Mutating a nanobody against an OmpR/PhoB-type domain

The target is an OmpR/PhoB-type domain-containing protein from Vibrionales.

Target sequence: MNHTIDFSGLLIDTNSRTITNQQGNRIALRPQVLSVLCLLVENIGKPITKEHIIDVCWDGELSSPHALANVIYNLRNVFARLRTPHIQILTVTKFGYALSIKEGVLV

Starting nanobody, numbered sequentially along the chain: QLQLVESGGGLVQAGGSMRLSCAASGFTNIVAIGWHRQAPGKQRELVAKIISVLPIYDDSVKGRFTISRDNTKNTVYLQMNSLKVEDTAVYYCAAAQNRYLKLSKYWGQGTQVTVSS

A model of the two together, with the target as the first chain:
Amino acid sequence: MNHTIDFSGLLIDTNSRTITNQQGNRIALRPQVLSVLCLLVENIGKPITKEHIIDVCWDGELSSPHALANVIYNLRNVFARLRTPHIQILTVTKFGYALSIKEGVLV
Amino acid sequence: QLQLVESGGGLVQAGGSMRLSCAASGFTNIVAIGWHRQAPGKQRELVAKIISVLPIYDDSVKGRFTISRDNTKNTVYLQMNSLKVEDTAVYYCAAAQNRYLKLSKYWGQGTQVTVSS
Repeated sequence: MNHTIDFSGLLIDTNSRTITNQQGNRIALRPQVLSVLCLLVENIGKPITKEHIIDVCWDGELSSPHALANVIYNLRNVFARLRTPHIQILTVTKFGYALSIKEGVLV
Repeated sequence: QLQLVESGGGLVQAGGSMRLSCAASGFTNIVAIGWHRQAPGKQRELVAKIISVLPIYDDSVKGRFTISRDNTKNTVYLQMNSLKVEDTAVYYCAAAQNRYLKLSKYWGQGTQVTVSS
């Protein structure tokens, strides 16, 4: 079974639980952070409600009241550390989150 | 029509192996697919699922069960090795689909797995 995801110049490796940019910078991801990232990447550009992320990634029950928000904060920091400003996690007010890719930016 | 059909359940001796299959039809964007189980008098609990290419296992089955998905992403399998009496349950296939900005969860009718000592 394939264990890697290649999106927008980043490589997610689900066996090593890492994300790597094209410069070779590699960041380890905690299991829950990785699961939320995989869900968002599968749905690039499509908002997903907080309740649905919790259902899929926490089987309906958060480990703590702020667990999802903390994961989203961690992912935003990961993208900042990988220097990928074209990749953003958007908060969709009163709905949830979306992973967004801005195209057409010349490097 | 959206449909999840489980197969492969039955009776097996403790220490034995069994493989479950789930055929998904009519789905256009499956974001997660996997297996839950419910023993008599207990709540339905996660066994294993795949989000994109990431397998996730409940701790009680790690190292014994393997979830896999075919290249079309429309069939998911659960290989169950070193089965224990406590693995006895109805096993349900479950899928989550994101369509029209809605994430909907779908369940199969379940297949009985009975592990005898």

All structures and binding outcomes described here are computed predictions, not measurements.

1. Mutating the nanobody's Leu54 to Tyr and Pro55 to Glu, both in CDR2, is predicted to impair binding severely. In the starting design, which serves as the baseline, Leu54 lies against target Thr14, Leu34, Ser35 and Cys38, while Pro55 grazes target Met1. The variant cannot be placed reliably, perhaps because tyrosine crowds this patch or the loop needs proline's rigidity.

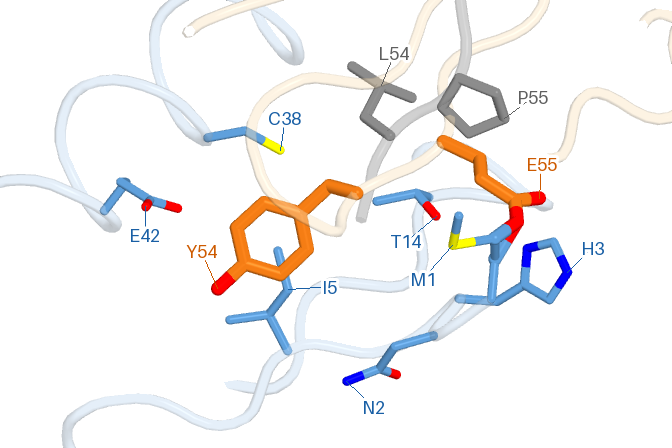
Leu54 to Tyr and Pro55 to Glu near target Met1, Thr14 and Cys38, with old side chains gray, new ones orange and target residues blue. These views use one predicted model apiece and draw its polar contacts as dashes; the text follows the consensus of the predictions, so the two can differ.

2. With Ile51 to Leu and Pro55 to Ala, predicted binding is much weaker. Ile51 of CDR2 rests on a hydrophobic helical surface formed by target Cys38, Leu39 and Val56. Leucine is equally nonpolar but branches differently, so shape may matter, although the loss of proline could also be responsible.

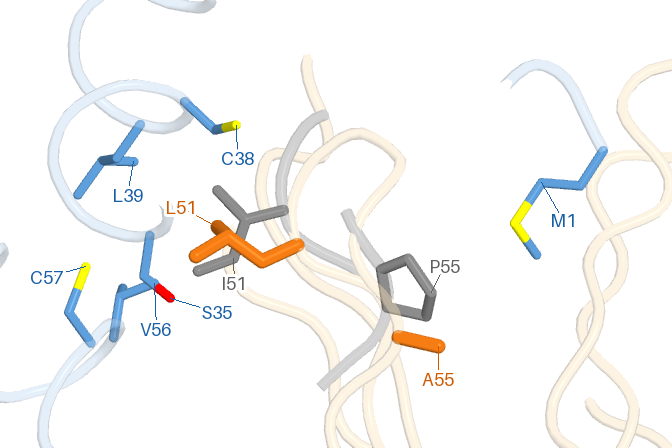
Ile51 to Leu and Pro55 to Ala, with target Met1, Cys38, Leu39 and Val56.

3. Lys49 to Val and Ser52 to Leu, both in CDR2, are predicted to be very harmful together. Lys49 donates a hydrogen bond to the backbone of target Val56, and Ser52 donates one to target Glu42. Neither hydrocarbon side chain can do this, a plausible reason for the loss.

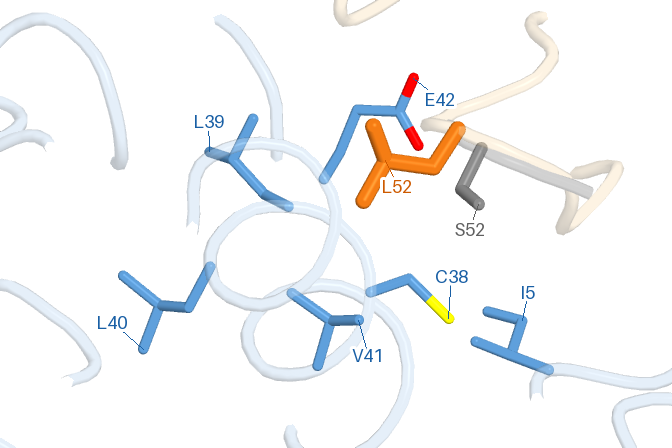
Ser52 to Leu, overlaid on the baseline pose near target Cys38 and Glu42.

4. Predicted binding falls sharply with Leu54 to Val and Pro55 to Asn. The shorter valine may fail to span the patch between target Thr14 and Leu34, while asparagine may loosen the loop. No dependable model of the complex distinguishes these explanations.

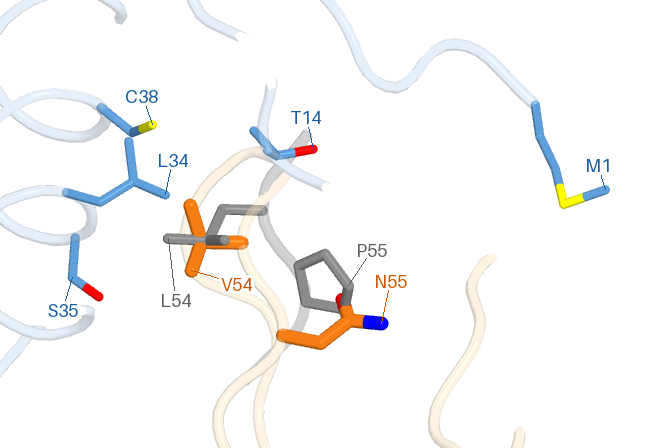
Leu54 to Val and Pro55 to Asn beside target Met1, Thr14 and Leu34.

5. Combining Ser52 to Ala with Leu54 to Tyr is predicted to impair binding greatly. Alanine lacks the hydroxyl that bonds to target Glu42, and tyrosine may be too large for leucine's site. Pro55 is intact here, so keeping it is not enough.

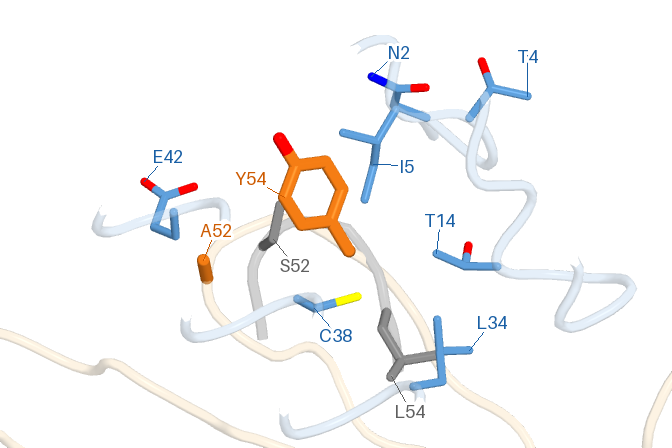
Ser52 to Ala and Leu54 to Tyr among target Thr14, Leu34, Cys38 and Glu42.

6. Ile51 to Met with Ile56 to Glu gives far weaker predicted binding. Methionine replaces a compact, branched contact on target Cys38 and Leu39 with a flexible chain. Binder Ile56 only brushes target Ser35, but a charge there could carry its own cost.

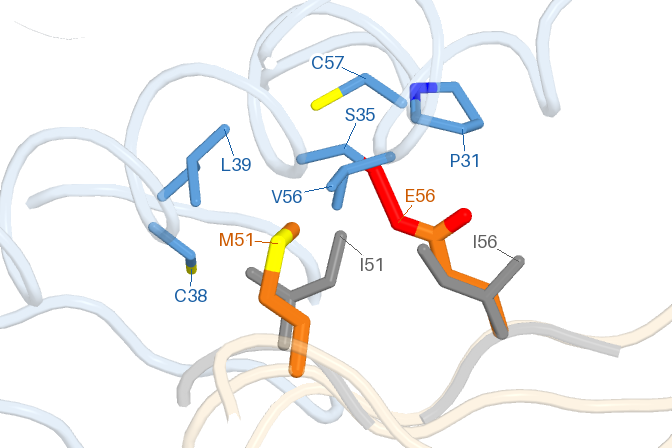
Ile51 to Met and Ile56 to Glu near target Ser35, Cys38 and Leu39.

7. The pairing of Pro55 to Gln with Leu101 to Lys is predicted to be highly damaging. Both original residues are peripheral: Pro55 skims target Met1, and Leu101, in CDR3, skims target Pro47 and Phe95. Such light contacts do not explain so large a loss.

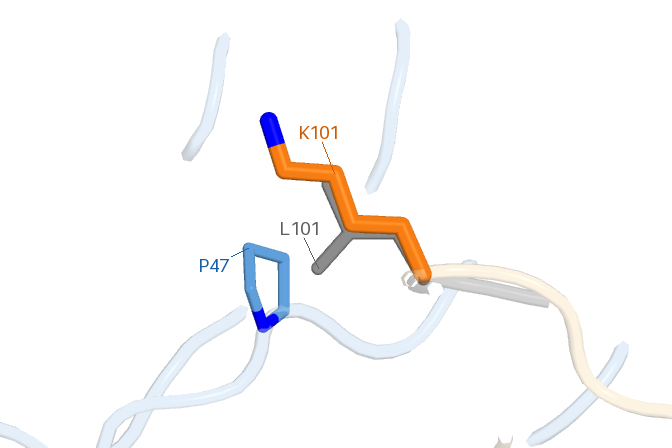
Leu101 to Lys, superimposed on the baseline pose beside target Pro47.

8. Ile51 to Tyr and Val53 to Ser leave predicted binding much weaker. A bulky ring may not fit where isoleucine meets the target helices. Serine, meanwhile, offers less nonpolar surface than Val53, which leans on target His3 and Ile5.

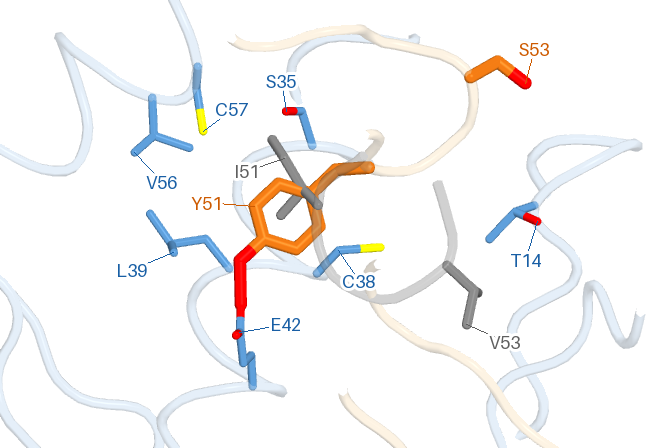
Ile51 to Tyr and Val53 to Ser, with target Thr14, Cys38, Leu39 and Val56.

9. Asn98 to Arg and Lys102 to Asp, both in CDR3, are predicted to improve binding. Like asparagine, Arg98 hydrogen-bonds to target Asn43, but its longer side chain also bonds to the backbone of target Pro47. Residue 102 only grazes target His52 before and after. The added bond is a plausible source of the gain, though the charge reversal may contribute. This variant becomes the baseline.

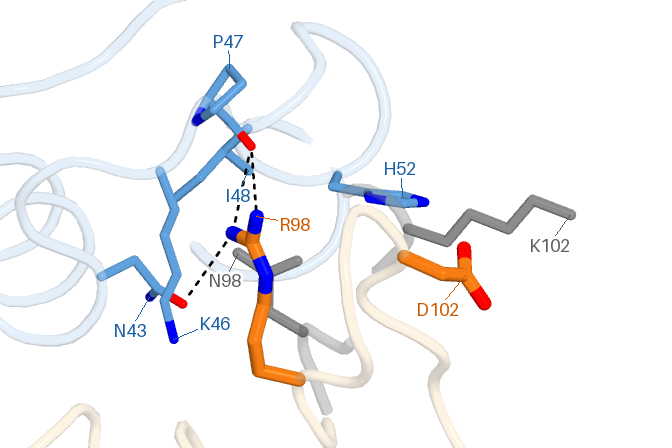
Asn98 to Arg and Lys102 to Asp near target Asn43, Pro47 and His52.

10. On the new baseline, Ile51 to Val with Arg98 to Ile is predicted to be very harmful. Valine retains the branching but offers one carbon less to the target's hydrophobic surface. An isoleucine side chain cannot make arginine's hydrogen bonds to target Asn43 and Pro47.

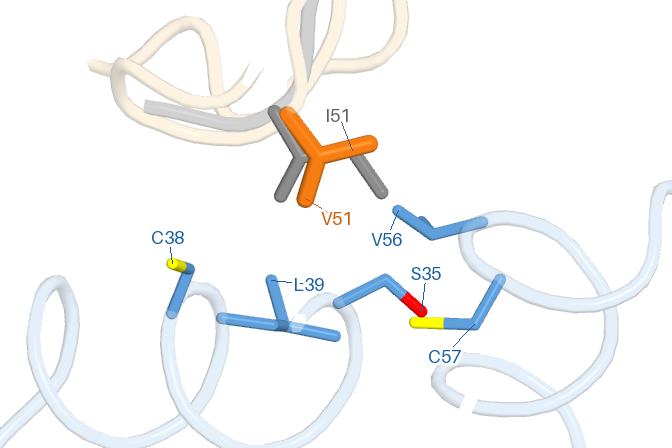
Ile51 to Val beside target Cys38, Leu39 and Val56.

11. Predicted binding is far weaker after Arg98 to Gln and Asp102 to Lys. Glutamine can form hydrogen bonds but may be too short to bridge target Asn43 and Pro47. Because the original lysine returns at the same time, the two positions remain entangled.

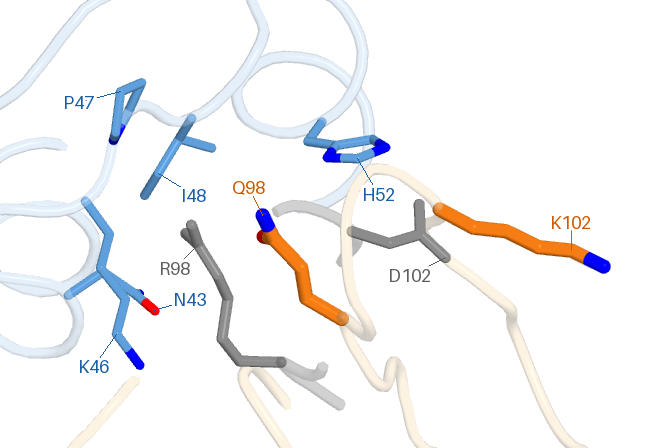
Arg98 to Gln and Asp102 to Lys, with target Asn43, Pro47 and His52.

12. Ile51 to Met together with Ser52 to Asn is predicted to impair binding heavily. Methionine may again fit the target helices poorly. Asparagine is polar like serine, but its extra length could misplace the hydrogen bond to target Glu42.

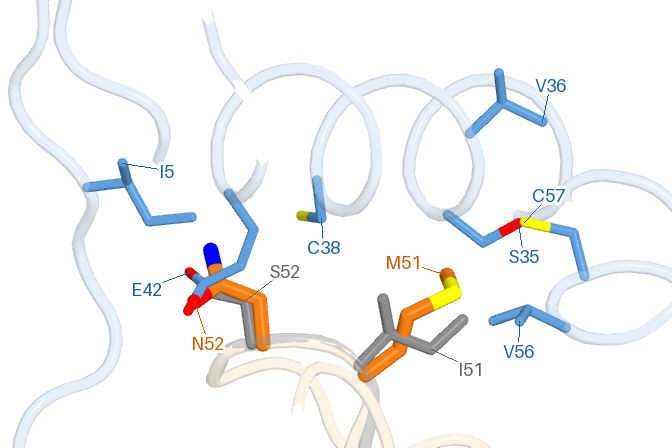
Ile51 to Met and Ser52 to Asn, overlaid on the baseline pose near target Cys38, Glu42 and Val56.

13. With Ser52 to Ala and Leu101 to Tyr, predicted binding is weaker. Ala52 still touches target Glu42 but loses the hydrogen bond. Leu101 sits against target Pro47 in this baseline, whereas tyrosine only brushes target His52 and Phe95. Either lost interaction could account for the decline.

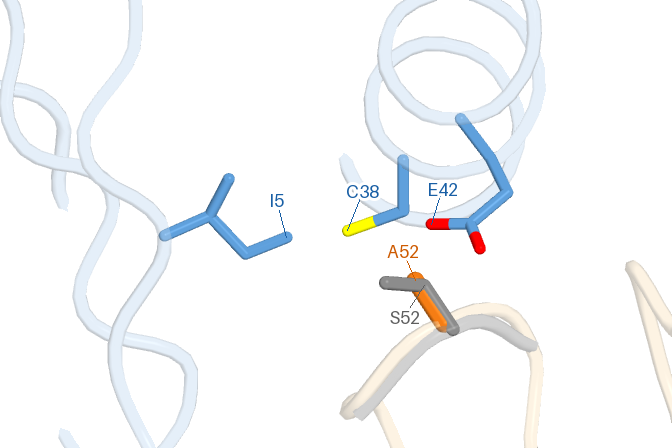
Ser52 to Ala beside target Ile5, Cys38 and Glu42.

14. Val53 to Ser with Lys105 to Arg is predicted to be strongly harmful. Lys105, in CDR3, forms a salt bridge with target Asp55, which arginine could in principle preserve. Suspicion therefore falls on losing valine's packing against target His3 and Ile5, although the modelled complex is too uncertain to confirm this.

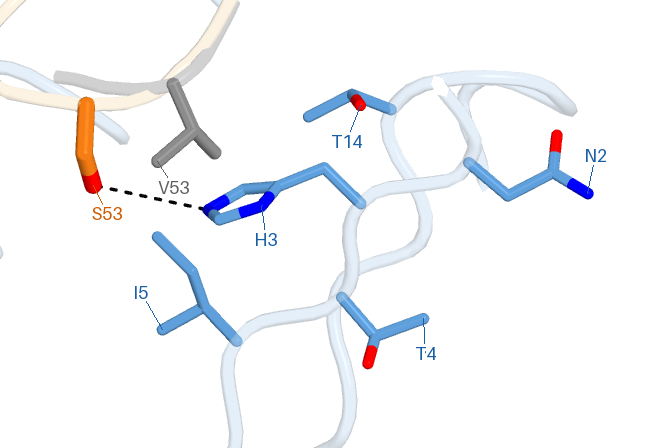
Val53 to Ser near target Asn2, His3 and Ile5.

15. Lys49 to His and Arg98 to Gln greatly weaken predicted binding. In this baseline, Lys49 both bonds to the backbone of target Val56 and forms a salt bridge with target Asp59. Histidine is shorter and mostly neutral, so both mutations probably sacrifice reach as well as charge.

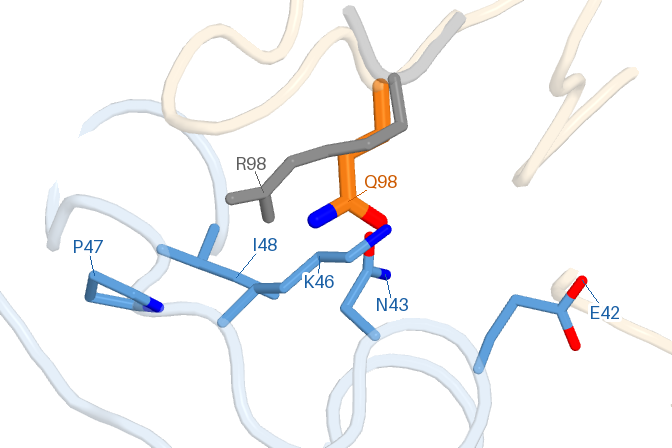
Arg98 to Gln, superimposed on the baseline pose near target Glu42, Asn43 and Pro47.

16. Lys49 to Phe, again with Arg98 to Gln, is predicted to impair binding severely. A phenyl ring can replace neither of lysine's polar contacts with target Val56 and Asp59. Its share of the loss is unclear, since every variant carrying Gln98 has fared badly.

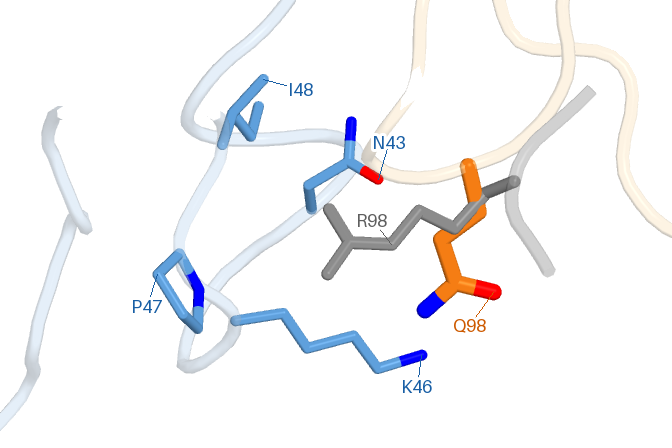
Arg98 to Gln, laid over the baseline pose with target Asn43, Lys46 and Pro47.

17. For Ser52 to Ala with Lys105 to Thr, predicted binding is much weaker. The mutations remove the hydroxyl that bonds to target Glu42 and the charge that pairs with target Asp55. The drop exceeds that of variant 13, which also has Ala52, suggesting that the salt bridge matters.

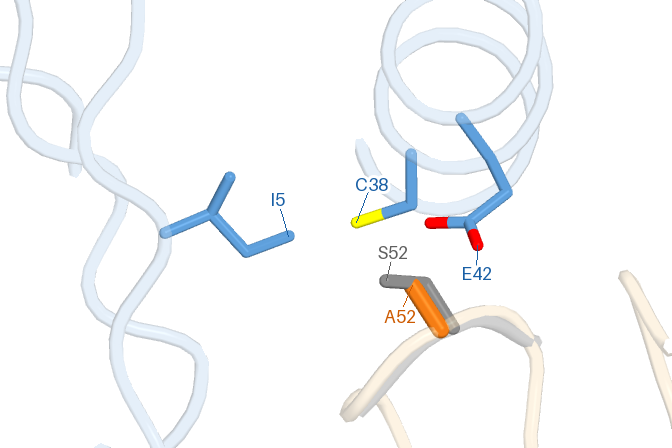
Ser52 to Ala, with target Ile5, Cys38 and Glu42.

18. Ala96 to Val and Lys105 to Arg, both in CDR3, are predicted to improve binding greatly. Alanine scarcely reaches target Val56, whereas the larger valine packs against it. Arg105 keeps the salt bridge to target Asp55 and adds a hydrogen bond to that residue's backbone. Either or both may supply the gain, and both are carried forward.

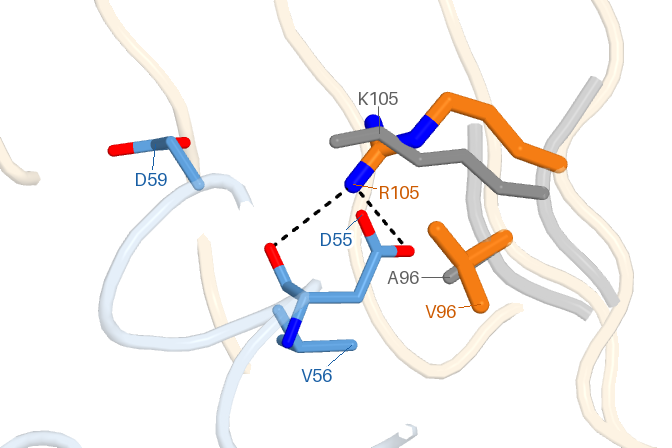
Ala96 to Val and Lys105 to Arg near target Asp55, Val56 and Asp59.

Variant 18 is the best design overall, with far stronger predicted binding than the start and a confidently modelled interface. It carries Ala96 to Val, Asn98 to Arg, Lys102 to Asp and Lys105 to Arg.

Final sequence: QLQLVESGGGLVQAGGSMRLSCAASGFTNIVAIGWHRQAPGKQRELVAKIISVLPIYDDSVKGRFTISRDNTKNTVYLQMNSLKVEDTAVYYCAAVQRRYLDLSRYWGQGTQVTVSS

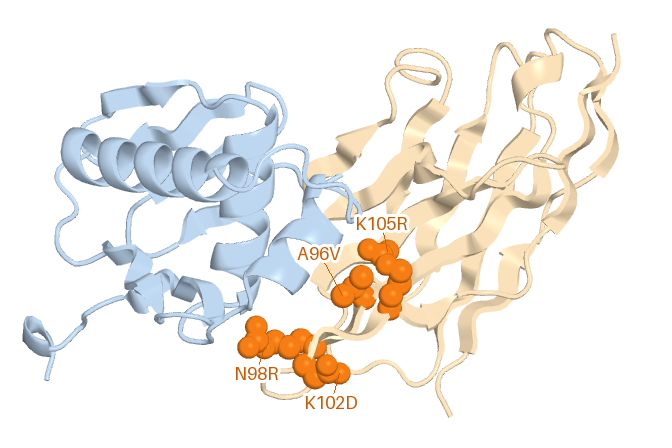
The whole final complex, with the target pale blue, the binder pale orange and side chains that differ from the start as orange spheres.

Against this target, the predictions favor closely fitted aliphatic side chains bordered by hydrogen-bond donors. Binder Ile51 and Leu54 cover the helical surface around target Cys38, and binder Val31 adjoins them on target Leu39. Binder Val53 meets the target's N-terminal segment, while binder Val96, Leu101 and Leu103 rest on target Val56, Pro47 and His52, respectively.

Among the polar contacts, the predictions favor a small hydroxyl at binder position 52 for target Glu42, and long, positively charged side chains elsewhere. Lys49 serves target Asp59, Arg98 serves target Asn43, and Arg105 serves target Asp55. Each of these basic residues also bonds to the target's backbone.

The changes to avoid appear to be reshaping Ile51 or Leu54, making Val53 polar, replacing Pro55 or Leu101, and removing those donors or charges. Because every mutation comes paired with another, these single-position preferences remain inferences. Both predicted gains leave CDR2 untouched and extend the reach of CDR3 while preserving its existing polar contacts.